# Editing an antibody Fv against a BrnT family toxin

Target, a BrnT family toxin: MAITYDPPKRGRTLAERGLDFEDAAVVFAGPVFTFEDIRQDYGECRVVTVGFLAGRMTIIIWTPRGQDRHVFSMRKANVREQKRYAPLIR

Starting antibody: VH: EVTLKESGPALVKPTQTLTLTCTFSGFSVSNSFVTFGWIRQPPGKALEWLANIFIEDHKIYNPSLKNRLTISKDTSKNQVVLTMTNMDPVDTATYYCARVKSLAQIVWGQGTMVTVSS VL: DIQMTQSPSSLSASVGDRVTITCLASEDIDDSLAWYQQKPGKAPKLLIYAASSLQSGVPSRFSGSGSGTDYTLTISSLQPEDFATYYCQQYWDFVWTFGGGTKVEIK

Predicted starting complex, target first:
């Protein structure tokens, strides 16, 4: 499984949030909770994975493209999201 | 076109274990990020969620029933299976299997009526 | 778990009436709310998700509103095919709960 992404968006996310899309692989390899989300209809499947990066609950939005995972977004969970997902990640 | 069909016994005696299967056509249970679940509805009463199975075999059960429920996938038969132990007449209901998109978009099967009586 | 209190349990209305149905959640569910329509002998059909988003193919006379703990389904002008039972459902905590239902009857 490989990580793909839009390179300008990777650069902005790293600069603005301190999160590197390449580190999504670390999140995927640990304890996670994953579900499909269609909150915004872009005409393709949107998958949400909630896990941890360096001890911080991290939310990744991605879509499958062949054998690869194409990452659209990576962000830290806020307090409400931490309460929502914490019991589901194990 | 995706279709869902519930199957199982129409009549179960008290204390027996109920096994229900949901067979999918036009969709593979092994190759999706879609959640599968079961919901029931007693005659004339409200809907009650029973269980969901998420990707990577992550299972969540209705807390009031979790000691009685098991949900699983049978990928060789393209099925989702529910077992419910120690059946009681109060468990008489129509049981629906579901394919859940985006947490909220439940695609329901037609339902199968299960009666629990002596 | 999160309890959903739906009201009224039933109502009578005429074709053309504006109908409102409410759901109260026992805690903030952050718009993670769906509305379903169920006709006798049929499985429920999704009308509204995410509190206010209209499902594809659902007539625009159906609308959802509210936030936090208080949510409303509105039918702006009731049609003959709208006589059914309506349910709200929360999906915030992934231990899903439904409201008790509202039966909408003719007059």
């Amino acid at each position: 499984m490989a990580i793909t992404y839009d390179p300008p968006k990777r650069g902005r996310t790293l600069a603005e949030r301190g999160l590197d899309f390449e580190d999504a692989a670390v999140v995927f390899a640990g304890p996670v909770f994953t579900f499909e989300d269609i909150r915004q209809d872009y005409g393709e499947c949107r998958v949400v994975t909630v896990g941890f990066l360096a001890g911080r609950m991290t939310i990744i939005i991605w879509t499958p493209r062949g054998q690869d995972r194409h990452v659209f977004s990576m962000r830290k969970a806020n307090v409400r999201e931490q309460k929502r997902y914490a019991p589901l990640i194990r | 076109e995706v279709t869902l069909k519930e199957s199982g016994p129409a009549l179960v005696k008290p204390t027996q274990t109920l096994t229900l299967t949901c067979t999918f056509s036009g969709f593979s249970v092994s190759n999706s990020f879609v959640t599968f679940g079961w919901i029931r509805q007693p005659p004339g009463k409200a809907l009650e969620w029973l269980a969901n199975i998420f990707i990577e075999d992550h299972k969540i059960y209705n807390p009031s029933l979790k000691n009685r429920l098991t949900i699983s996938k049978d990928t060789s038969k393209n099925q989702v299976v529910l077992t419910m132990t120690n059946m009681d007449p109060v468990d008489t209901a129509t049981y629906y299997c579901a394919r859940v998109k985006s947490l909220a978009q439940i695609v329901w099967g037609q339902g199968t009526m299960v009666t629990v009586s002596s | 778990d999160i309890q959903m209190t739906q009201s009224p349990s039933s109502l009578s209305a005429s074709v053309g009436d504006r109908v409102t149905i409410t759901c109260l959640a026992s805690e903030d569910i952050d718009d993670s709310l769906a509305w379903y329509q169920q006709k006798p002998g049929k499985a429920p059909k999704l009308l509204i998700y995410a509190a206010s988003s209209l499902q594809s193919g659902v007539p625009s006379r159906f609308s959802g509103s509210g936030s936090g703990t208080d949510y409303t389904l509105t039918i702006s002008s009731l049609q003959p095919e709208d006589f059914a039972t309506y349910y709200c459902q929360q999906y915030w905590d992934f231990v899903w709960t439904f409201g008790g239902g509202t039966k909408v009857e003719i007059k």

Binder residues carry HC (heavy chain) or LC (light chain) and are numbered sequentially along each chain; unprefixed residues belong to the target.

The site spans strands bearing Phe33, Phe35 and Trp62, a loop with Asp37 and Ile38, and a helical stretch with Arg80, Arg84 and Leu88. Initially, HC mainly covers the strands and loop, while LC faces the arginines. All structures and binding changes here are computational predictions, not observations.

## HC Phe54→Leu + LC Ser32→Thr + LC Phe94→Lys

Can I order this mutant without expecting to lose binding?

Result: No, predicted binding drops sharply.

In the starting design, HC Phe54 and LC Phe94 both rest against target Phe33, while LC Ser32 has no stable contact. The mutant cannot be placed reliably, but lysine plausibly suits LC position 94 poorly, bringing positive charge beside Arg84 and hydrophobic Leu88.

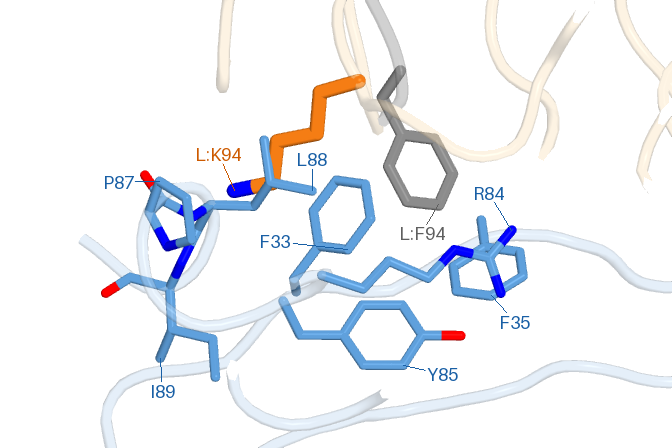
LC Phe94→Lys overlaid on the earlier pose, with the old side chain gray, the new one orange and target residues, including Phe33, Arg84 and Leu88, blue. The close-ups each come from a single predicted structure, whose polar contacts are dashed; the text follows the consensus of the predictions, so the two can differ.

## HC Glu56→Ile + HC Leu103→Val + LC Trp92→Phe

Would this mutant bind better or worse than the current lead?

Result: Worse, by prediction.

Beforehand, HC Glu56 grazes Val32, HC Leu103 meets Phe35, and LC Trp92 lies against Arg80 and Arg84. Shrinking the last two binder residues may cost packing, though no dependable pose confirms this.

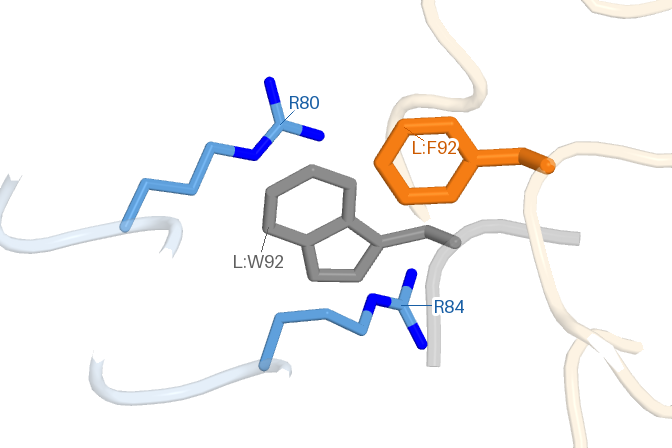
LC Trp92→Phe beside target Arg80 and Arg84.

## HC Val34→Lys + HC Thr35→Asp + HC Lys59→Glu

What are these edits likely to do to binding?

Result: They are predicted to enhance it greatly, and this mutant becomes the current lead.

Where threonine had no steady partner, HC Asp35 in CDR-H1 contacts Phe35 and hydrogen-bonds to the Glu36 backbone. HC Lys34, like valine, only brushes Glu36. HC Glu59 skims Arg90, where a negative charge may suit better than a positive one. Nearby, HC Glu56 gains a salt bridge to Arg69 and HC His58 a hydrogen bond to Arg90. No edit can be credited alone.

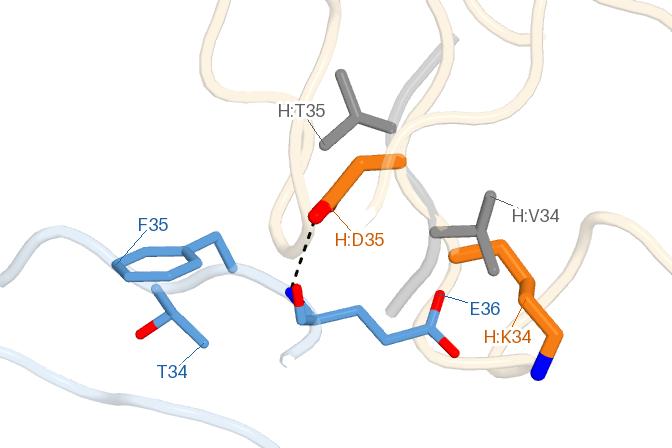
HC Thr35→Asp + HC Val34→Lys beside target Thr34, Phe35 and Glu36.

## HC Phe54→Ile + LC Ile29→Glu

Is there any binding benefit from this pair?

Result: None. It is a large predicted liability.

HC Phe54 in CDR-H2 lies against Phe33 and Phe35, whereas LC Ile29 hardly reaches Arg80. The mutant's pose is uncertain, but branched isoleucine may be a poor substitute for a flat ring among aromatics.

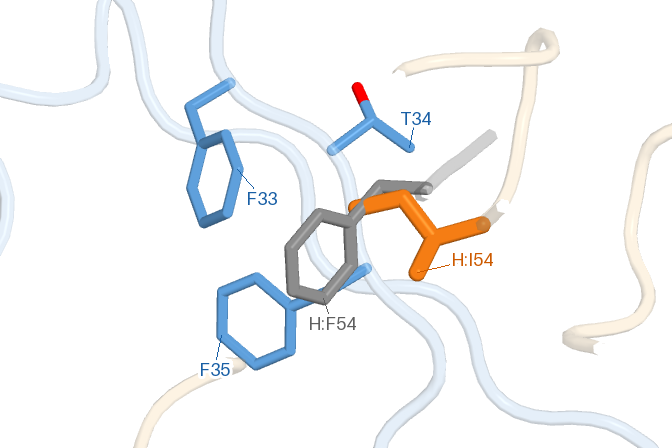
HC Phe54→Ile beside target Phe33, Thr34 and Phe35.

## HC Phe54→Leu + HC Ser102→Asn + LC Ile29→Phe

What do these edits do to affinity?

Result: They lower predicted affinity substantially.

HC Leu54 keeps Phe33 but loses Phe35. In CDR-H3, HC Ser102 hydrogen-bonds with Glu36, Asp37 and Ile38; asparagine makes none of these bonds, perhaps because it is too large. LC position 29 stays marginal to Arg80.

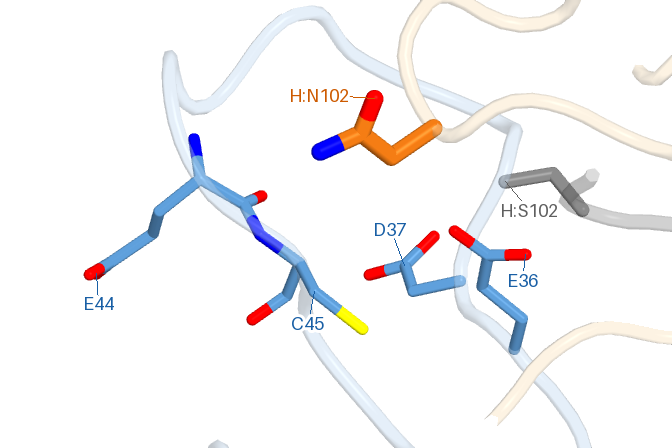
HC Ser102→Asn near target Glu36, Asp37 and Glu44, with the old binder overlaid on the new pose.

## HC Phe33→Tyr + HC Ser102→Thr + LC Tyr91→Trp

If adopted, would these edits be worth keeping?

Result: No, modelled binding declines.

HC Tyr33 keeps Val47, Trp62 and Pro64 and adds Cys45. However, HC Thr102 loses serine's hydrogen bonds, suggesting little room for an extra methyl group, and LC Trp91 loses the backbone hydrogen bond to Arg84.

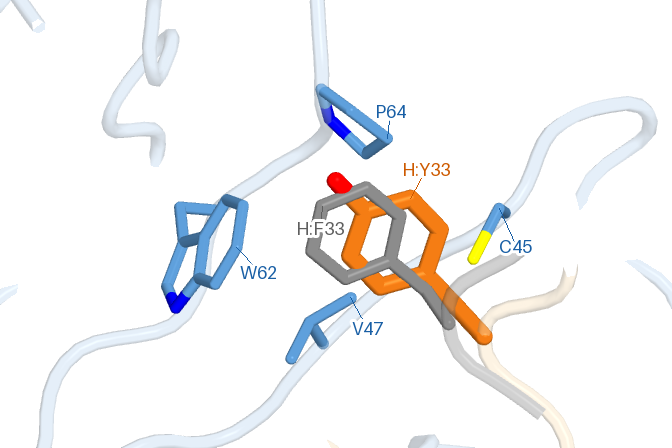
HC Phe33→Tyr beside target Cys45, Val47, Trp62 and Pro64.

## HC Asp57→Glu + LC Asp30→Tyr + LC Tyr91→Arg

Can I order this mutant and expect binding to hold?

Result: No, computed binding falls steeply.

HC position 57 stays out of contact, and LC Tyr30 meets Arg80 as aspartate did, though without the complementary charge. LC Arg91 loses the backbone hydrogen bond to Arg84. A more positive LC probably suits these arginines poorly. HC Asp35 also loses its hold on Phe35 and Glu36.

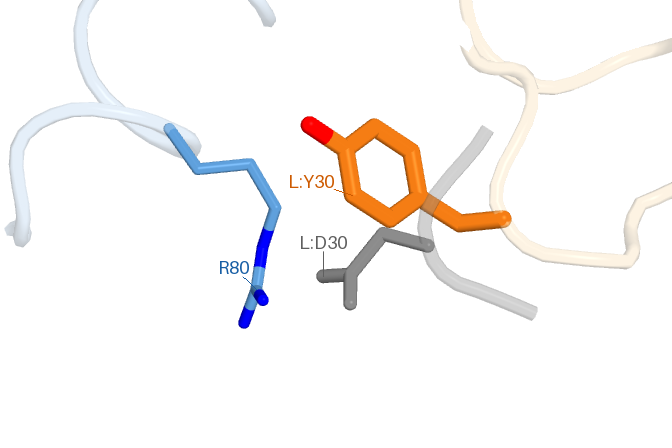
LC Asp30→Tyr beside target Arg80.

## HC Lys34→Tyr + HC His58→Tyr + LC Trp92→Asp

Would this combination bind better or worse than the current lead?

Result: Far worse, according to the prediction.

HC Lys34 is peripheral, but HC His58 contacts Phe33 and hydrogen-bonds to Arg90 and the Leu88 backbone. Tyrosine may not reproduce that geometry, and LC Asp92 removes a broad ring from Arg80 and Arg84. Without a reliable pose, both explanations are tentative.

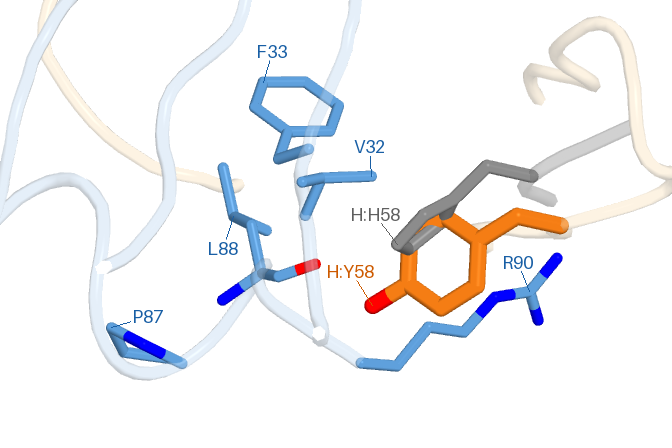
HC His58→Tyr overlaid on the earlier pose, near target Phe33, Leu88 and Arg90.

## HC Ile55→Tyr + HC Ile106→Leu

What is this pair likely to do to binding?

Result: It is expected to diminish it greatly.

HC Ile55 lies along Thr34, Phe35 and Glu36; tyrosine keeps only Thr34, suggesting that the ring fits this strand poorly. HC Leu106 loses a faint contact with Ile38, and HC Lys101 loses its salt bridge to Glu36.

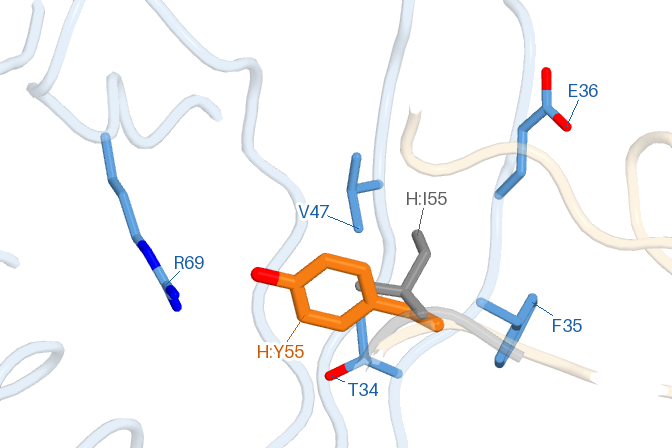
HC Ile55→Tyr near target Thr34, Phe35 and Glu36.

## HC Val100→Tyr + LC Asp28→Gly

Do these edits bring any binding benefit?

Result: None. They carry a heavy predicted cost.

LC Gly28 offers Arg80 a backbone hydrogen bond in place of aspartate's salt bridge. HC Tyr100, like valine, only grazes the target, but neighbouring HC Arg99 loses its salt bridge to Glu36, so the added bulk may disturb CDR-H3.

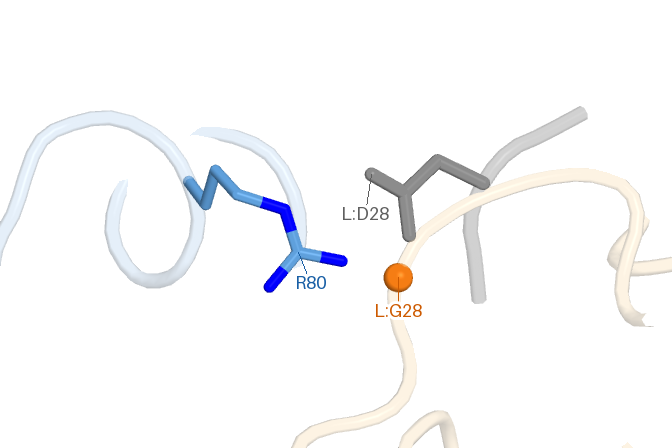
LC Asp28→Gly beside target Arg80.

## HC Leu103→Gln + HC Ile106→His + LC Asp28→Thr

What does this combination do to affinity?

Result: It lowers computed affinity sharply.

Polar HC Gln103 gives up leucine's packing against Phe33 and Phe35, and neutral LC Thr28 loses the Arg80 salt bridge. Either loss could matter. HC His106 has no stable contact here, where isoleucine brushed Ile38.

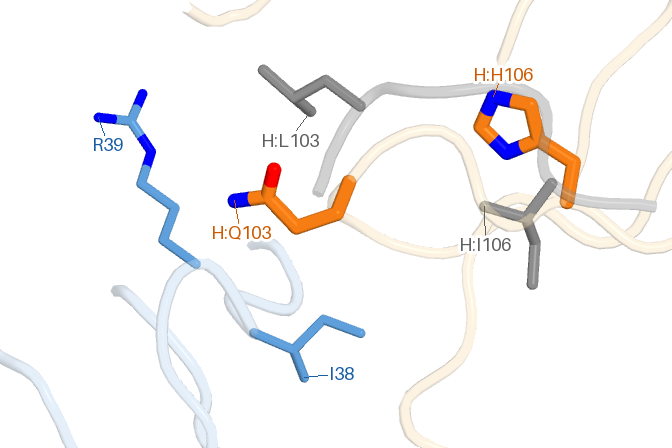
HC Leu103→Gln + HC Ile106→His near target Ile38 and Arg39, with the old binder overlaid on the new pose.

## HC Phe54→Tyr + HC Glu59→Tyr + HC Val100→Lys

Would these edits be worth keeping for binding?

Result: No, predicted binding declines steeply.

HC Tyr54 retains both target phenylalanines, HC Tyr59 still skims Arg90, and HC Lys100 gains Ile38, so the edited residues' contacts do not explain the drop. It may be indirect: HC Asp35 loses its Phe35 packing and Glu36 hydrogen bond, and HC Ile60 leaves Leu88.

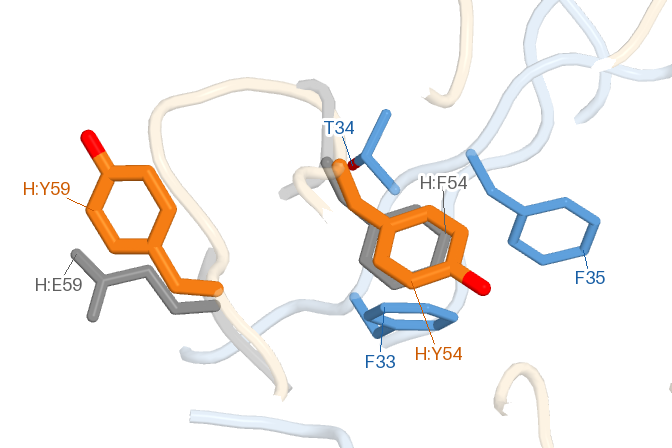
HC Phe54→Tyr + HC Glu59→Tyr with target Phe33, Thr34 and Phe35.

## HC Val29→His + HC Ile106→His

Can I order this pair without expecting to lose binding?

Result: Yes, predicted binding improves, and this mutant becomes the current lead.

HC His106 settles against Ile38, which isoleucine only brushed, while HC position 29 remains without a steady partner. LC Ser32 gains a hydrogen bond to Arg84, although HC His58 loses one to Arg90 and HC Lys101 loses its Glu36 salt bridge. HC His106 made no stable contact in the mutant containing HC Gln103, so its role seems to depend on context.

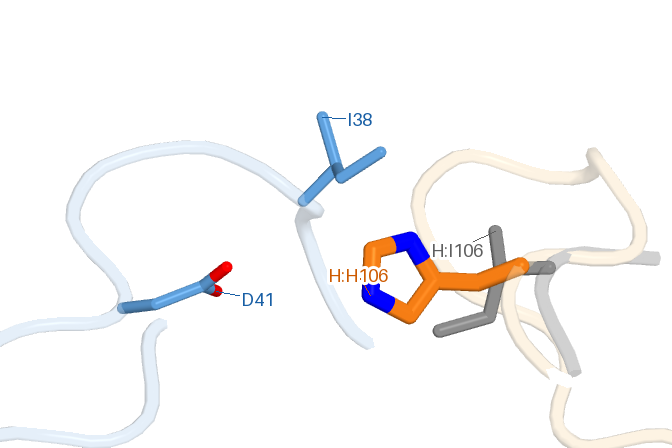
HC Ile106→His beside target Ile38 and Asp41.

## HC Phe33→Tyr + HC Lys101→Leu + LC Ser53→Thr

Would this mutant bind better or worse than the current lead?

Result: Much worse, as modelled.

HC Tyr33 preserves contact with Trp62 and Pro64, and LC position 53 stays off the target. HC Leu101 keeps Ile38 but loses acidic Glu36, a natural partner for lysine. Adjacent HC Ser102 loses hydrogen bonds to Glu36 and Asp37, suggesting a disturbed CDR-H3.

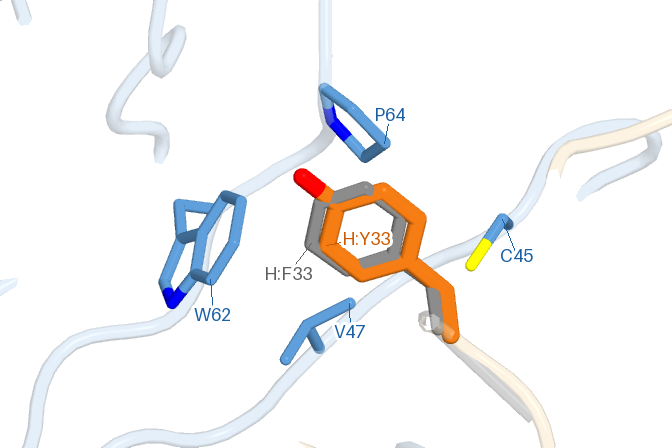
HC Phe33→Tyr near target Cys45, Val47, Trp62 and Pro64.

## HC Phe33→Tyr + HC Lys34→Leu + HC Val100→Ile

What are these edits likely to do to binding?

Result: They are predicted to enhance it, and this mutant becomes the current lead.

Direct contacts change little: HC Tyr33 keeps Trp62 and Pro64, while HC Leu34 and HC Ile100 still only graze Glu36. HC His29, however, now hydrogen-bonds to Glu36 and contacts Cys45, while HC Ile55 loses Val47. A shift in CDR-H1 may explain the gain, but no edit is isolated.

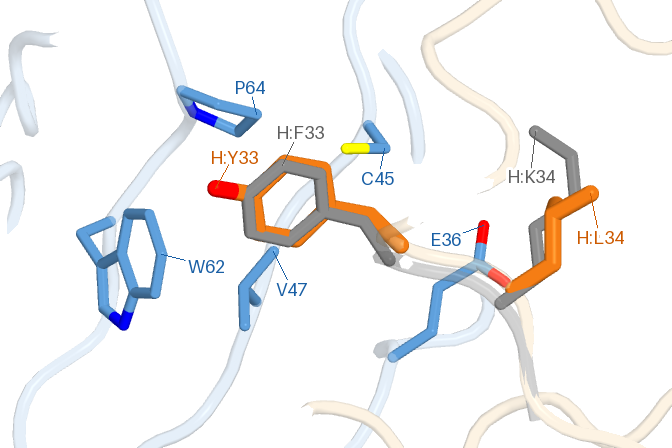
HC Phe33→Tyr + HC Lys34→Leu near target Glu36, Cys45, Trp62 and Pro64.

## HC Asp57→Asn + LC Val95→Pro + LC Trp96→Tyr

Is there any binding benefit from this combination?

Result: None. It is a predicted liability.

None of the original residues steadily contacts the target, and LC Tyr96 merely brushes Leu88. Yet LC Phe94 loses Phe33, HC Leu103 loses Phe35, and HC His29 loses its hydrogen bond. The LC edits may reshape CDR-L3 and unsettle its neighbours.

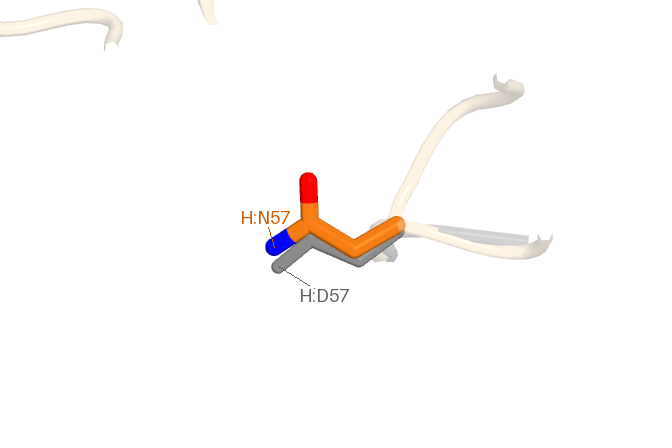
HC Asp57→Asn, with no target residue close enough to draw.

## The final design

The best design overall: VH: EVTLKESGPALVKPTQTLTLTCTFSGFSHSNSYLDFGWIRQPPGKALEWLANIFIEDHEIYNPSLKNRLTISKDTSKNQVVLTMTNMDPVDTATYYCARIKSLAQHVWGQGTMVTVSS VL: DIQMTQSPSSLSASVGDRVTITCLASEDIDDSLAWYQQKPGKAPKLLIYAASSLQSGVPSRFSGSGSGTDYTLTISSLQPEDFATYYCQQYWDFVWTFGGGTKVEIK

It carries HC Val29→His + HC Phe33→Tyr + HC Val34→Leu + HC Thr35→Asp + HC Lys59→Glu + HC Val100→Ile + HC Ile106→His, with LC unchanged. Its predicted binding is far better than the starting design's, and its interface is modelled with confidence.

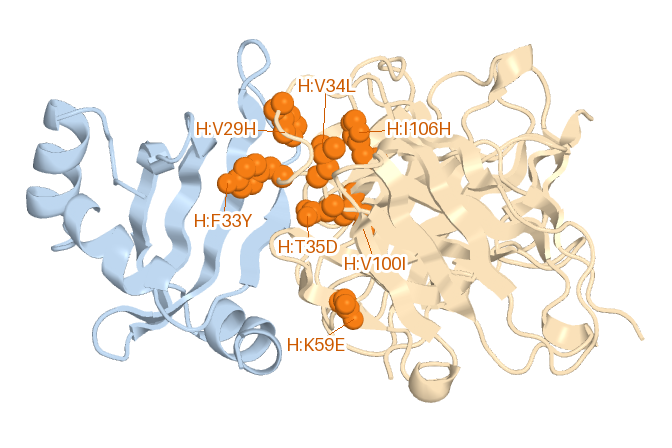
The final complex, with the target pale blue, the binder pale orange and side chains that differ from the start as orange spheres.

## What this target wants

Because edits always come in groups, single-position preferences are inferences. Around target Phe33, Phe35 and Leu88, the predictions favor a largely hydrophobic cover of HC Phe54, HC Ile55, HC His58, HC Ile60, HC Leu103 and LC Phe94. An aromatic ring at HC position 33 covers Trp62 and Pro64.

From Glu36 to Ile38, they favor polar partners: HC His29, HC Asp35 and small HC Ser102 for hydrogen bonds, basic HC Arg99 and HC Lys101 beside Glu36, and HC His106 against Ile38. At the helical arginines, they favor acidic LC Asp28 and LC Asp30 by Arg80, with the broad ring of LC Trp92 spanning Arg80 and Arg84.

They argue against replacing HC Phe54, enlarging HC Ile55 or HC Ser102, making HC Leu103 smaller or polar, and removing acids or adding positive charge near the target's helical arginines.